The target was the anti-sigma factor antagonist from Actinophytocola.

Target sequence: MLRIRRRTVTGGVAIVSVAGEIDLVTADTFRDSLSPHLSDPTTTLLVCDLSQVEFLGCIGLSILVDARSALTARGARLSVVANNPAVLRPVTVTGLRDVLRLSPDLPAALDQSTVD

Starting minibinder sequence: MEEKYFDLSKEEKLEELEELLEKLEEKELTSEEARELIYRLKSIFKAFMGYPGRPSRRLKREYESAVSNGNARWFILILRFLKEELKEQ

Structure prediction before any mutation:
């Protein structure tokens, strides 16, 4: 089961908070939760808060990479909140730590003072 | 004339998987070279299905869907995950 909450804050920041499992059954729901922000030119930072995710399948990783690519292509950014093994392990073992901008919590993800 | 991965040990299969994944990440692959590498990667996945170290049910289902849809990025992520899952067995 997947639960999603979406909100915007000032400065072109969109936050998508996800709870439950991201797998084949829920992948379309997850993808659709991101799509409005990927196509919205006013979104400069999309934060995916995965701190309540209990399972992250490889399809979810693929969706995150696609989202990052779409945002980067127009000068926007993706940040992923990941602080639990259910998310950290799949990201690490697939070699995506250097690809996805991981933050330990939402305040860290919102802090844009850290420059790549 | 199937590949003979079935007869390889787990360690030998893992070494081959690593080599094929590295080659697939090389920047100047032709479409033909990429297709050949993907074919070999599918063959080695099938070899793991039988013995030793079966992939998890969820990973197997993702693999089958990624192959059916022709999604290369998803396919590669699945194989990287398989490699690590097998090392832990």
């Amino acid at each position: 089961m997947l639960r999603i909450r979406r909100r915007t804050v000032t400065g072109g920041v969109a936050i998508v908070s996800v709870a439950g499992e991201i797998d084949l059954v829920t992948a379309d729901t997850f993808r659709d939760s991101l799509s409005p922000h990927l196509s919205d030119p006013t979104t400069t930072l999309l934060v995916c808060d995965l701190s309540q995710v209990e399972f992250l399948g490889c399809i979810g990783l693929s969706i995150l990479v696609d989202a990052r690519s779409a945002l980067t292509a127009r000068g926007a950014r993706l940040s992923v909140v990941a602080n639990n093994p259910a998310v950290l392990r799949p990201v690490t073992v697939t070699g995506l730590r250097d690809v996805l901008r991981l933050s330990p919590d939402l305040p860290a993800a919102l802090d844009q003072s850290t420059v790549d | 004339m199937e590949e003979k991965y079935f007869d390889l040990s787990k360690e030998e299969k893992l070494e081959e998987l690593e080599e094929l994944l590295e080659k697939l990440e090389e920047k100047e692959l032709t479409s033909e070279e990429a297709r050949e590498l993907i074919y070999r990667l599918k063959s080695i996945f099938k070899a793991f299905m039988g013995y030793p170290g079966r992939p998890s049910r969820r990973l197997k289902r993702e693999y089958e869907s990624a192959v059916s849809n022709g999604n290369a990025r998803w396919f590669i992520l699945i194989l990287r995950f398989l490699k690590e899952e097998l090392k832990e067995q």

All structures and binding outcomes here were predicted from modeled interfaces, not measured.

The first mutant, R58M+L77W, gave a large predicted loss against the starting design. Binder Arg58, on helix 3, had formed a salt bridge with target Glu21 and rested against target Phe55; uncharged methionine kept only the Phe55 contact. On helix 4, binder Trp77 still met target Leu61 and Leu96 but traded Ser62 for Cys58 and Thr94. Binder Glu62 also lost its hydrogen bond to the backbone of target Ile59. The missing charge, the added bulk or both may have unsettled the fit.

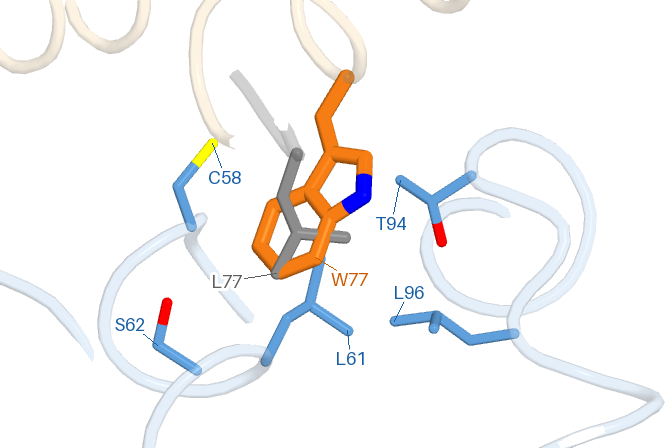
L77W, with the old side chain in gray, the new one in orange, and target Cys58, Leu61, Ser62, Thr94 and Leu96 in blue. Here and below, any dashes link polar atoms that lie close in one sampled model; some don't hold up in repeat predictions, and the text doesn't count them.

With R58Y+N71V, computed binding went down sharply. The binder could not be placed reliably on the target, so its new contacts were unknown. Tyrosine could not supply the charge that binder Arg58 had offered target Glu21. That seemed the likelier cause, since binder Asn71, in a loop, had only grazed target Ser62.

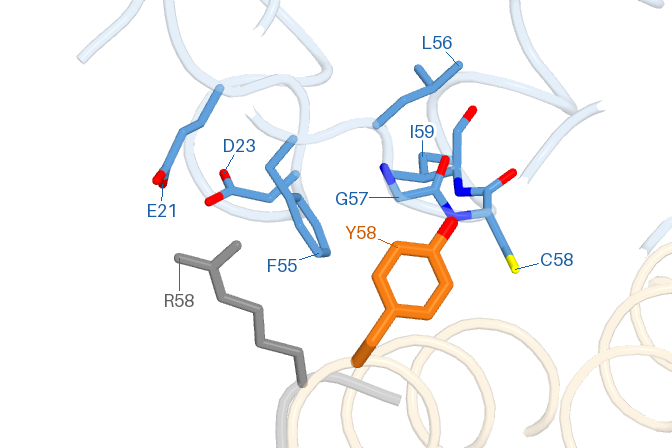
R58Y laid onto the earlier design's pose, near target Glu21, Asp23 and Phe55.

R58F+R73S also greatly reduced predicted binding, and no dependable complex emerged. The edits removed two binder arginines that had paired with target acids: Arg58 with Glu21, and Arg73, on helix 4, with Asp66. An aromatic ring might have suited target Phe55, but neither new side chain could replace a salt bridge.

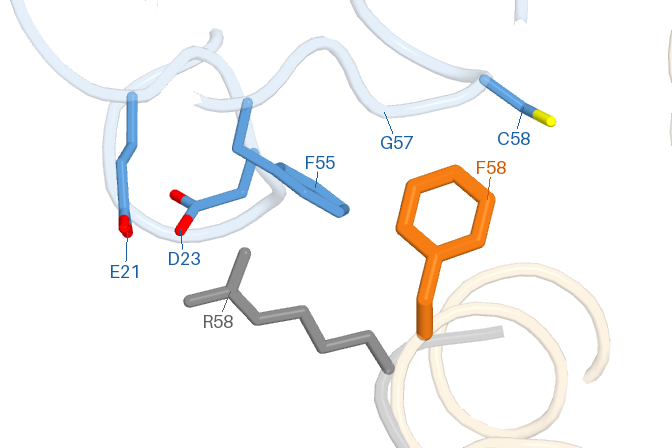
R58F laid onto the earlier design's pose, near target Glu21, Asp23 and Phe55.

The predicted effect of E62N+F81Y was strongly negative, and the binding arrangement was left uncertain. Binder Glu62, on helix 3, had hydrogen bonded to the backbone of target Cys58 and Ile59 at the start of a helix, where exposed amide groups typically welcome a carboxylate. Shorter, neutral asparagine probably served less well. Tyrosine, meanwhile, added a hydroxyl to binder Phe81, which had occupied a mostly nonpolar patch of target Cys58, Pro90, Val93 and Thr94.

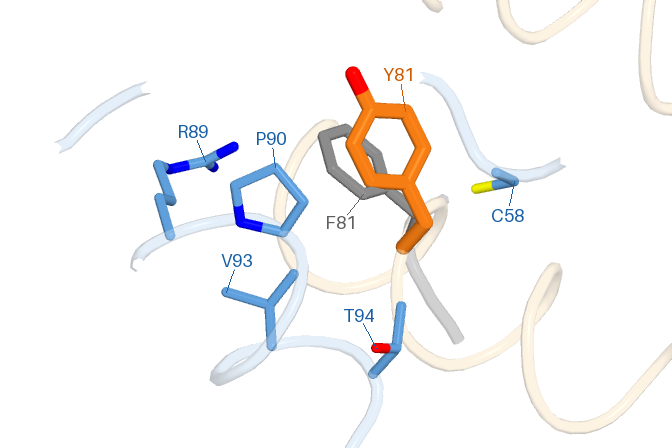
F81Y laid onto the earlier design's pose, with target Cys58, Arg89, Pro90, Val93 and Thr94.

R80K+E84Y improved predicted binding and became the best design so far. On helix 4, binder Glu84 had touched only target Val93. Tyr84 kept that contact, lay against target Arg89 and hydrogen bonded to it. Binder Lys80 stayed against target Thr94 without arginine's hydrogen bond to its backbone, and binder Glu88 lost its salt bridge to target Arg89. Tyrosine's broad ring and polar tip plausibly outweighed these losses, although neither edit was tested alone. Both were carried forward.

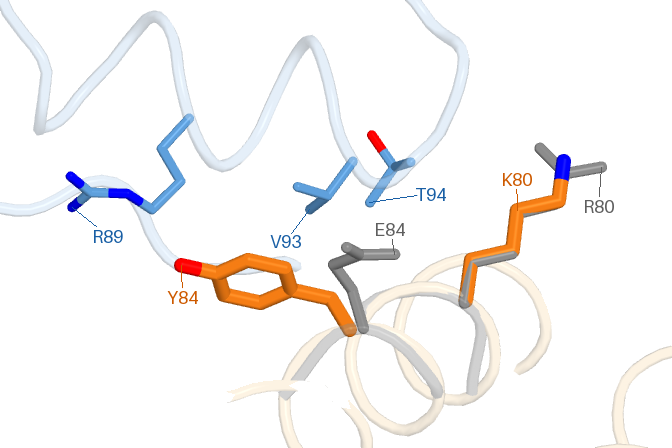
E84Y and R80K, with target Arg89, Val93 and Thr94.

On that new background, R58Y+Y84L brought a large predicted loss. No trustworthy placement was found, but the edits affected both ends of the interface. Binder position 58 again lost the charge facing target Glu21, while leucine at binder position 84 could not reproduce tyrosine's hydrogen bond to target Arg89.

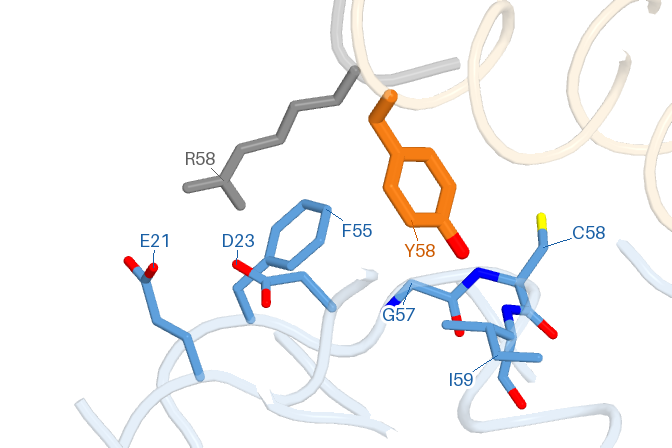
R58Y laid onto the earlier design's pose, beside target Glu21, Asp23, Phe55 and Ile59.

Computed binding fell steeply for E62V+N71L, whose position on the target could not be resolved. Valine had no way to accept the hydrogen bonds that binder Glu62 had received from the backbone of target Cys58 and Ile59, again suggesting a need for the carboxylate. Making binder loop residue Asn71 hydrophobic may have carried its own cost.

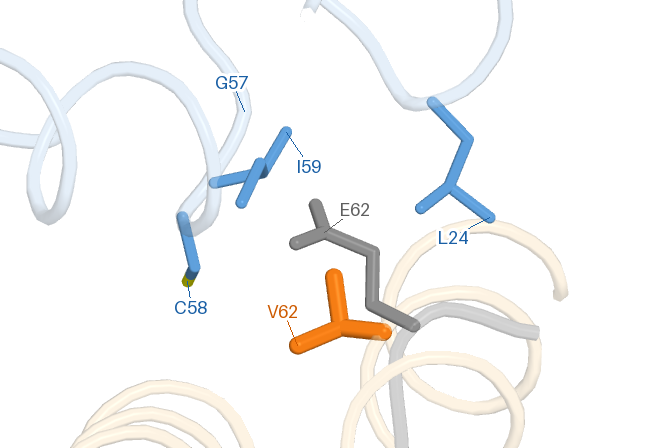
E62V laid onto the earlier design's pose, with target Leu24, Gly57, Cys58 and Ile59.

N71I+I78R had a strongly negative predicted effect and yielded no convincing complex. Binder Ile78, on helix 4, had sat against target Cys58 in the middle of the interface, where a long, charged arginine would probably be hard to bury. This was also another hydrophobic replacement of binder Asn71 in a heavily penalized mutant, so a role for that loop could not be excluded.

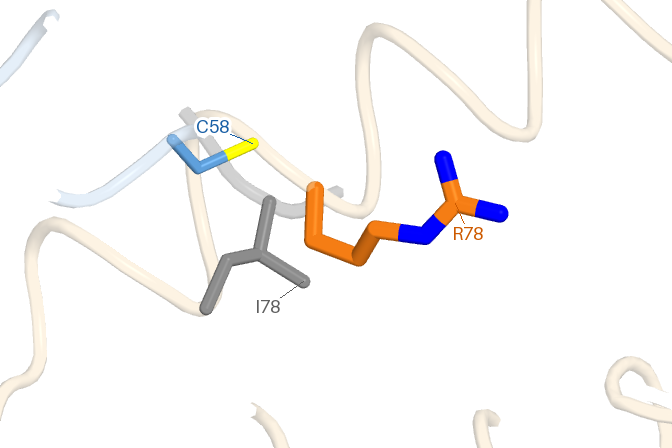
I78R, with target Cys58.

R73I+W74R reduced predicted binding. Binder Arg73 had leaned on target Val65 and paired with Asp66, whereas isoleucine merely brushed target Ser62 and Asp66. Next along helix 4, binder Trp74 had covered target Leu24, Cys58, Ile59 and Ser62, of which arginine reached only Ile59. Shifting the positive charge by one position thus sacrificed both a salt bridge and nonpolar coverage, which new contacts from binder Leu77 and Lys80 apparently did not repay.

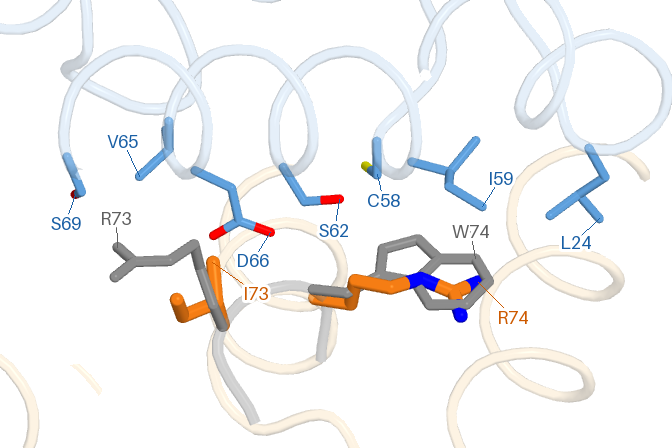
W74R and R73I, with target Leu24, Cys58, Ile59, Ser62, Val65 and Asp66.

W74F+I78V produced a predicted gain, and both edits joined the best design so far. Binder Phe74 retained the contacts with target Leu24, Cys58 and Ile59, giving up Ser62, and binder Val78 still touched target Cys58. Elsewhere, binder Arg58 added a salt bridge to target Asp23 and binder Leu77 reached target Cys58, although binder Phe81 lost touch with target Thr94. Smaller side chains that remained hydrophobic may have let the helices settle more favorably, but the credit belonged to the pair.

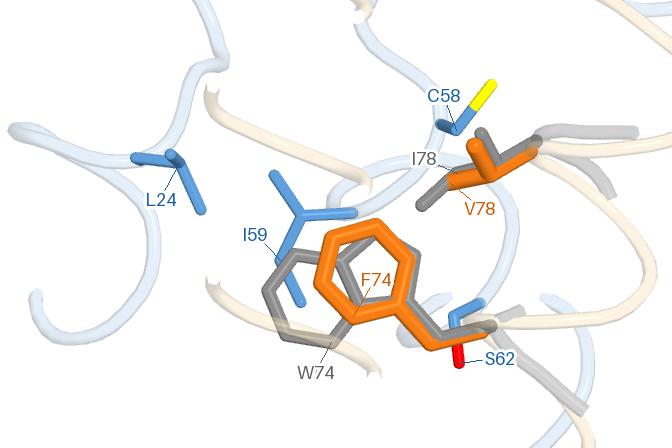
W74F and I78V, with target Leu24, Cys58, Ile59 and Ser62.

For E64K+K87E, computed binding went down. Neither binder position, 64 on helix 3 or 87 on helix 4, touched the target consistently before or after these charge reversals. The contacts did not explain the loss; altered electrostatics within the binder was one possibility.

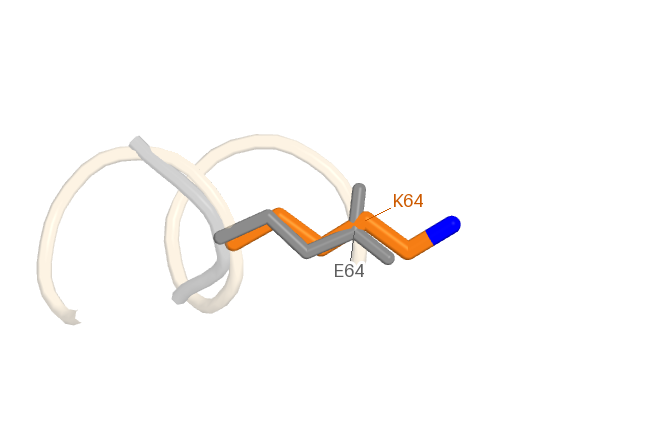
E64K, with no target residue close enough to be drawn.

The predicted effect of D7G+P55V was negative. Both edits lay in binder loops and made no lasting target contact. Even so, binder Arg58 lost its bridge to target Asp23 and binder Leu77 left target Cys58, while binder Phe81 regained target Thr94. Adding glycine and removing proline can each loosen a backbone, which may have shifted the interface indirectly.

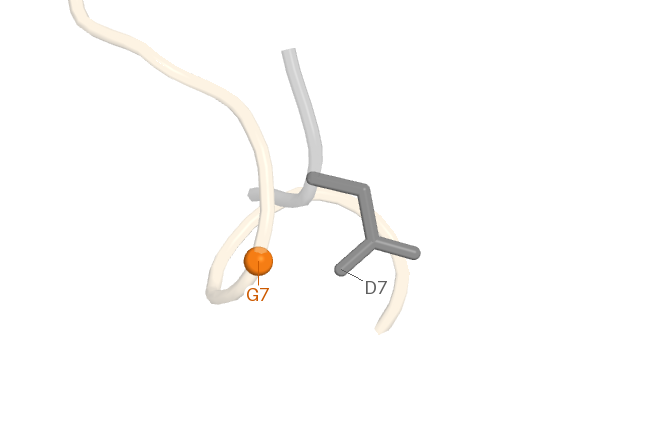
D7G, with no target residue near enough to appear.

E62L+R73P cut predicted binding severely, leaving no reliable model of the complex. Like asparagine and valine before it, leucine removed the binder Glu62 carboxylate that had faced the backbone of target Cys58 and Ile59. Proline at binder position 73 could not pair with target Asp66 and might also have distorted helix 4.

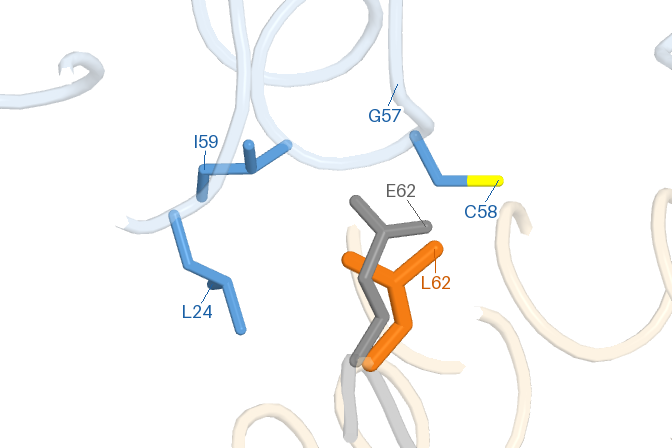
E62L laid onto the earlier design's pose, with target Leu24, Gly57, Cys58 and Ile59.

P55V+S68D led to a predicted loss. Neither the binder's loop position 55 nor its helix 3 position 68 engaged the target steadily in either form, yet binder Leu77 again lost contact with target Cys58. Both mutants containing P55V had fared worse, hinting that the proline helped shape the binder, though each included a second edit.

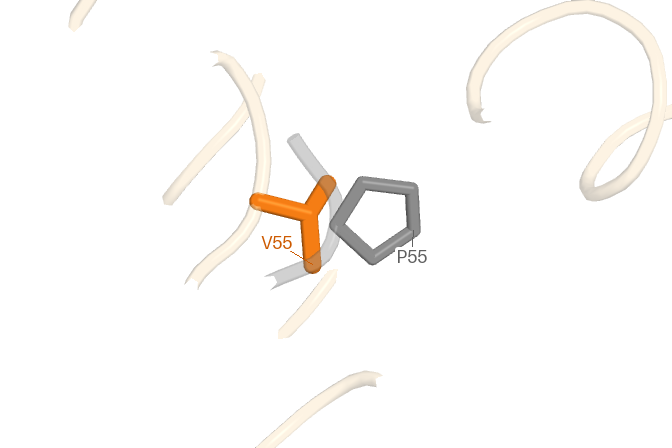
P55V, with no target residue close enough to be shown.

Predicted binding was reduced by Y5S+F81M. Binder Met81 kept phenylalanine's contacts with target Cys58, Pro90 and Val93 and added Thr94, while binder loop position 5 had no stable contact. However, binder Arg58 lost its bridge to target Asp23, and binder Phe74 parted from target Leu24. Flexible methionine could evidently fill the patch, so the cost may have come from these changes elsewhere.

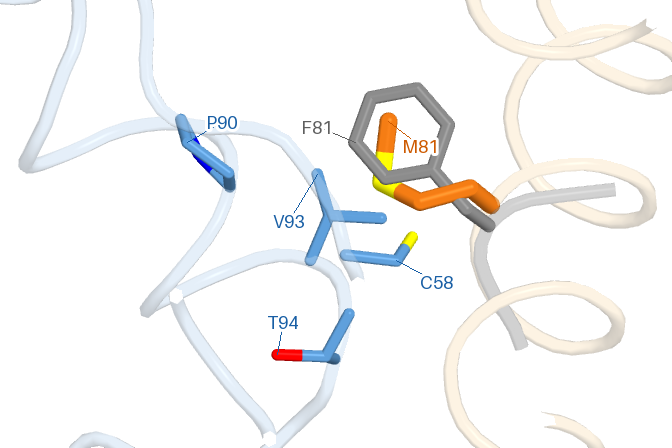
F81M, with target Cys58, Pro90, Val93 and Thr94.

R35L+F81M left predicted binding essentially unchanged and was not carried forward. Binder position 35, on helix 2, made no persistent target contact as arginine or leucine. Binder Met81 touched target Cys58, Pro90 and Val93 just as phenylalanine had, and the surrounding contacts held. Methionine therefore looked tolerable in this pairing, with no evident advantage.

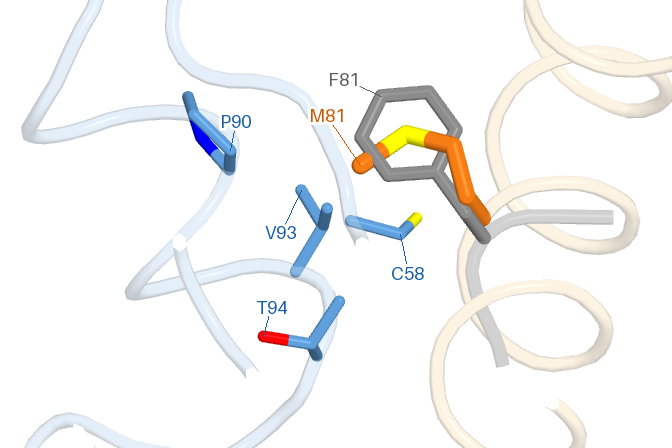
F81M beside target Cys58, Pro90, Val93 and Thr94.

With P52V+F81M, computed binding went down. Binder loop position 52 had no regular target partner, and binder Met81 again added target Thr94 to its contacts. Binder Lys80 gained a hydrogen bond to that threonine's backbone, but binder Arg58 and Phe74 lost target Asp23 and Leu24, respectively. Those same losses appeared in both F81M mutants that declined and were absent from the neutral one, suggesting that they mattered more than extra contact with target Thr94.

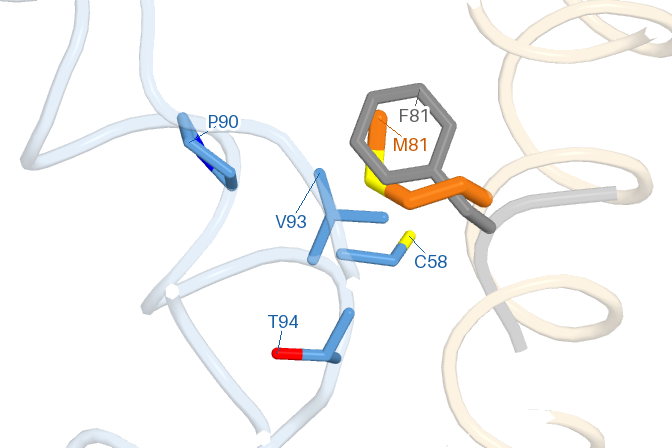
F81M among target Cys58, Pro90, Val93 and Thr94.

The best design overall carried W74F+I78V+R80K+E84Y. Its predicted binding was greatly improved over the start, and its interface was modeled with confidence.

Final sequence: MEEKYFDLSKEEKLEELEELLEKLEEKELTSEEARELIYRLKSIFKAFMGYPGRPSRRLKREYESAVSNGNARFFILVLKFLKYELKEQ

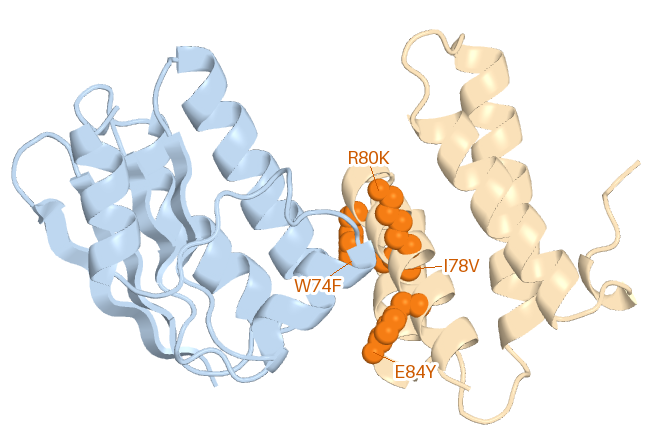
The whole final complex, with the target in pale blue, the binder in pale orange and the side chains that differ from the start as orange spheres.

The predictions favored a hydrophobic center around target Cys58, flanked by specific polar partners. On binder helix 3, this meant arginine at 58, pairing with target Glu21 and Asp23 while resting on Phe55, and glutamate at 62, accepting hydrogen bonds from the backbone of target Cys58 and Ile59. Every mutant that replaced either suffered a large predicted loss, although always alongside another edit. Binder Ser65 added a contact with target Leu24.

On binder helix 4, the favored center was nonpolar and moderate in size. Phe74, Leu77, Val78 and Phe81 all met target Cys58, and between them covered target Leu24, Ile59, Leu61, Pro90, Val93 and Leu96. At the rim, the preferred design set binder Arg73 against target Asp66, binder Lys80 against target Thr94, and the ring and hydroxyl of binder Tyr84 against target Val93 and Arg89.

The predictions argued against removing the binder's charges at 58, 62 or 73, putting arginine at 74 or 78 and, less certainly, enlarging Leu77 or making Asn71 hydrophobic. They also favored leaving the binder's loop prolines and outlying charges alone, since even mutants edited only away from the target could lose computed binding.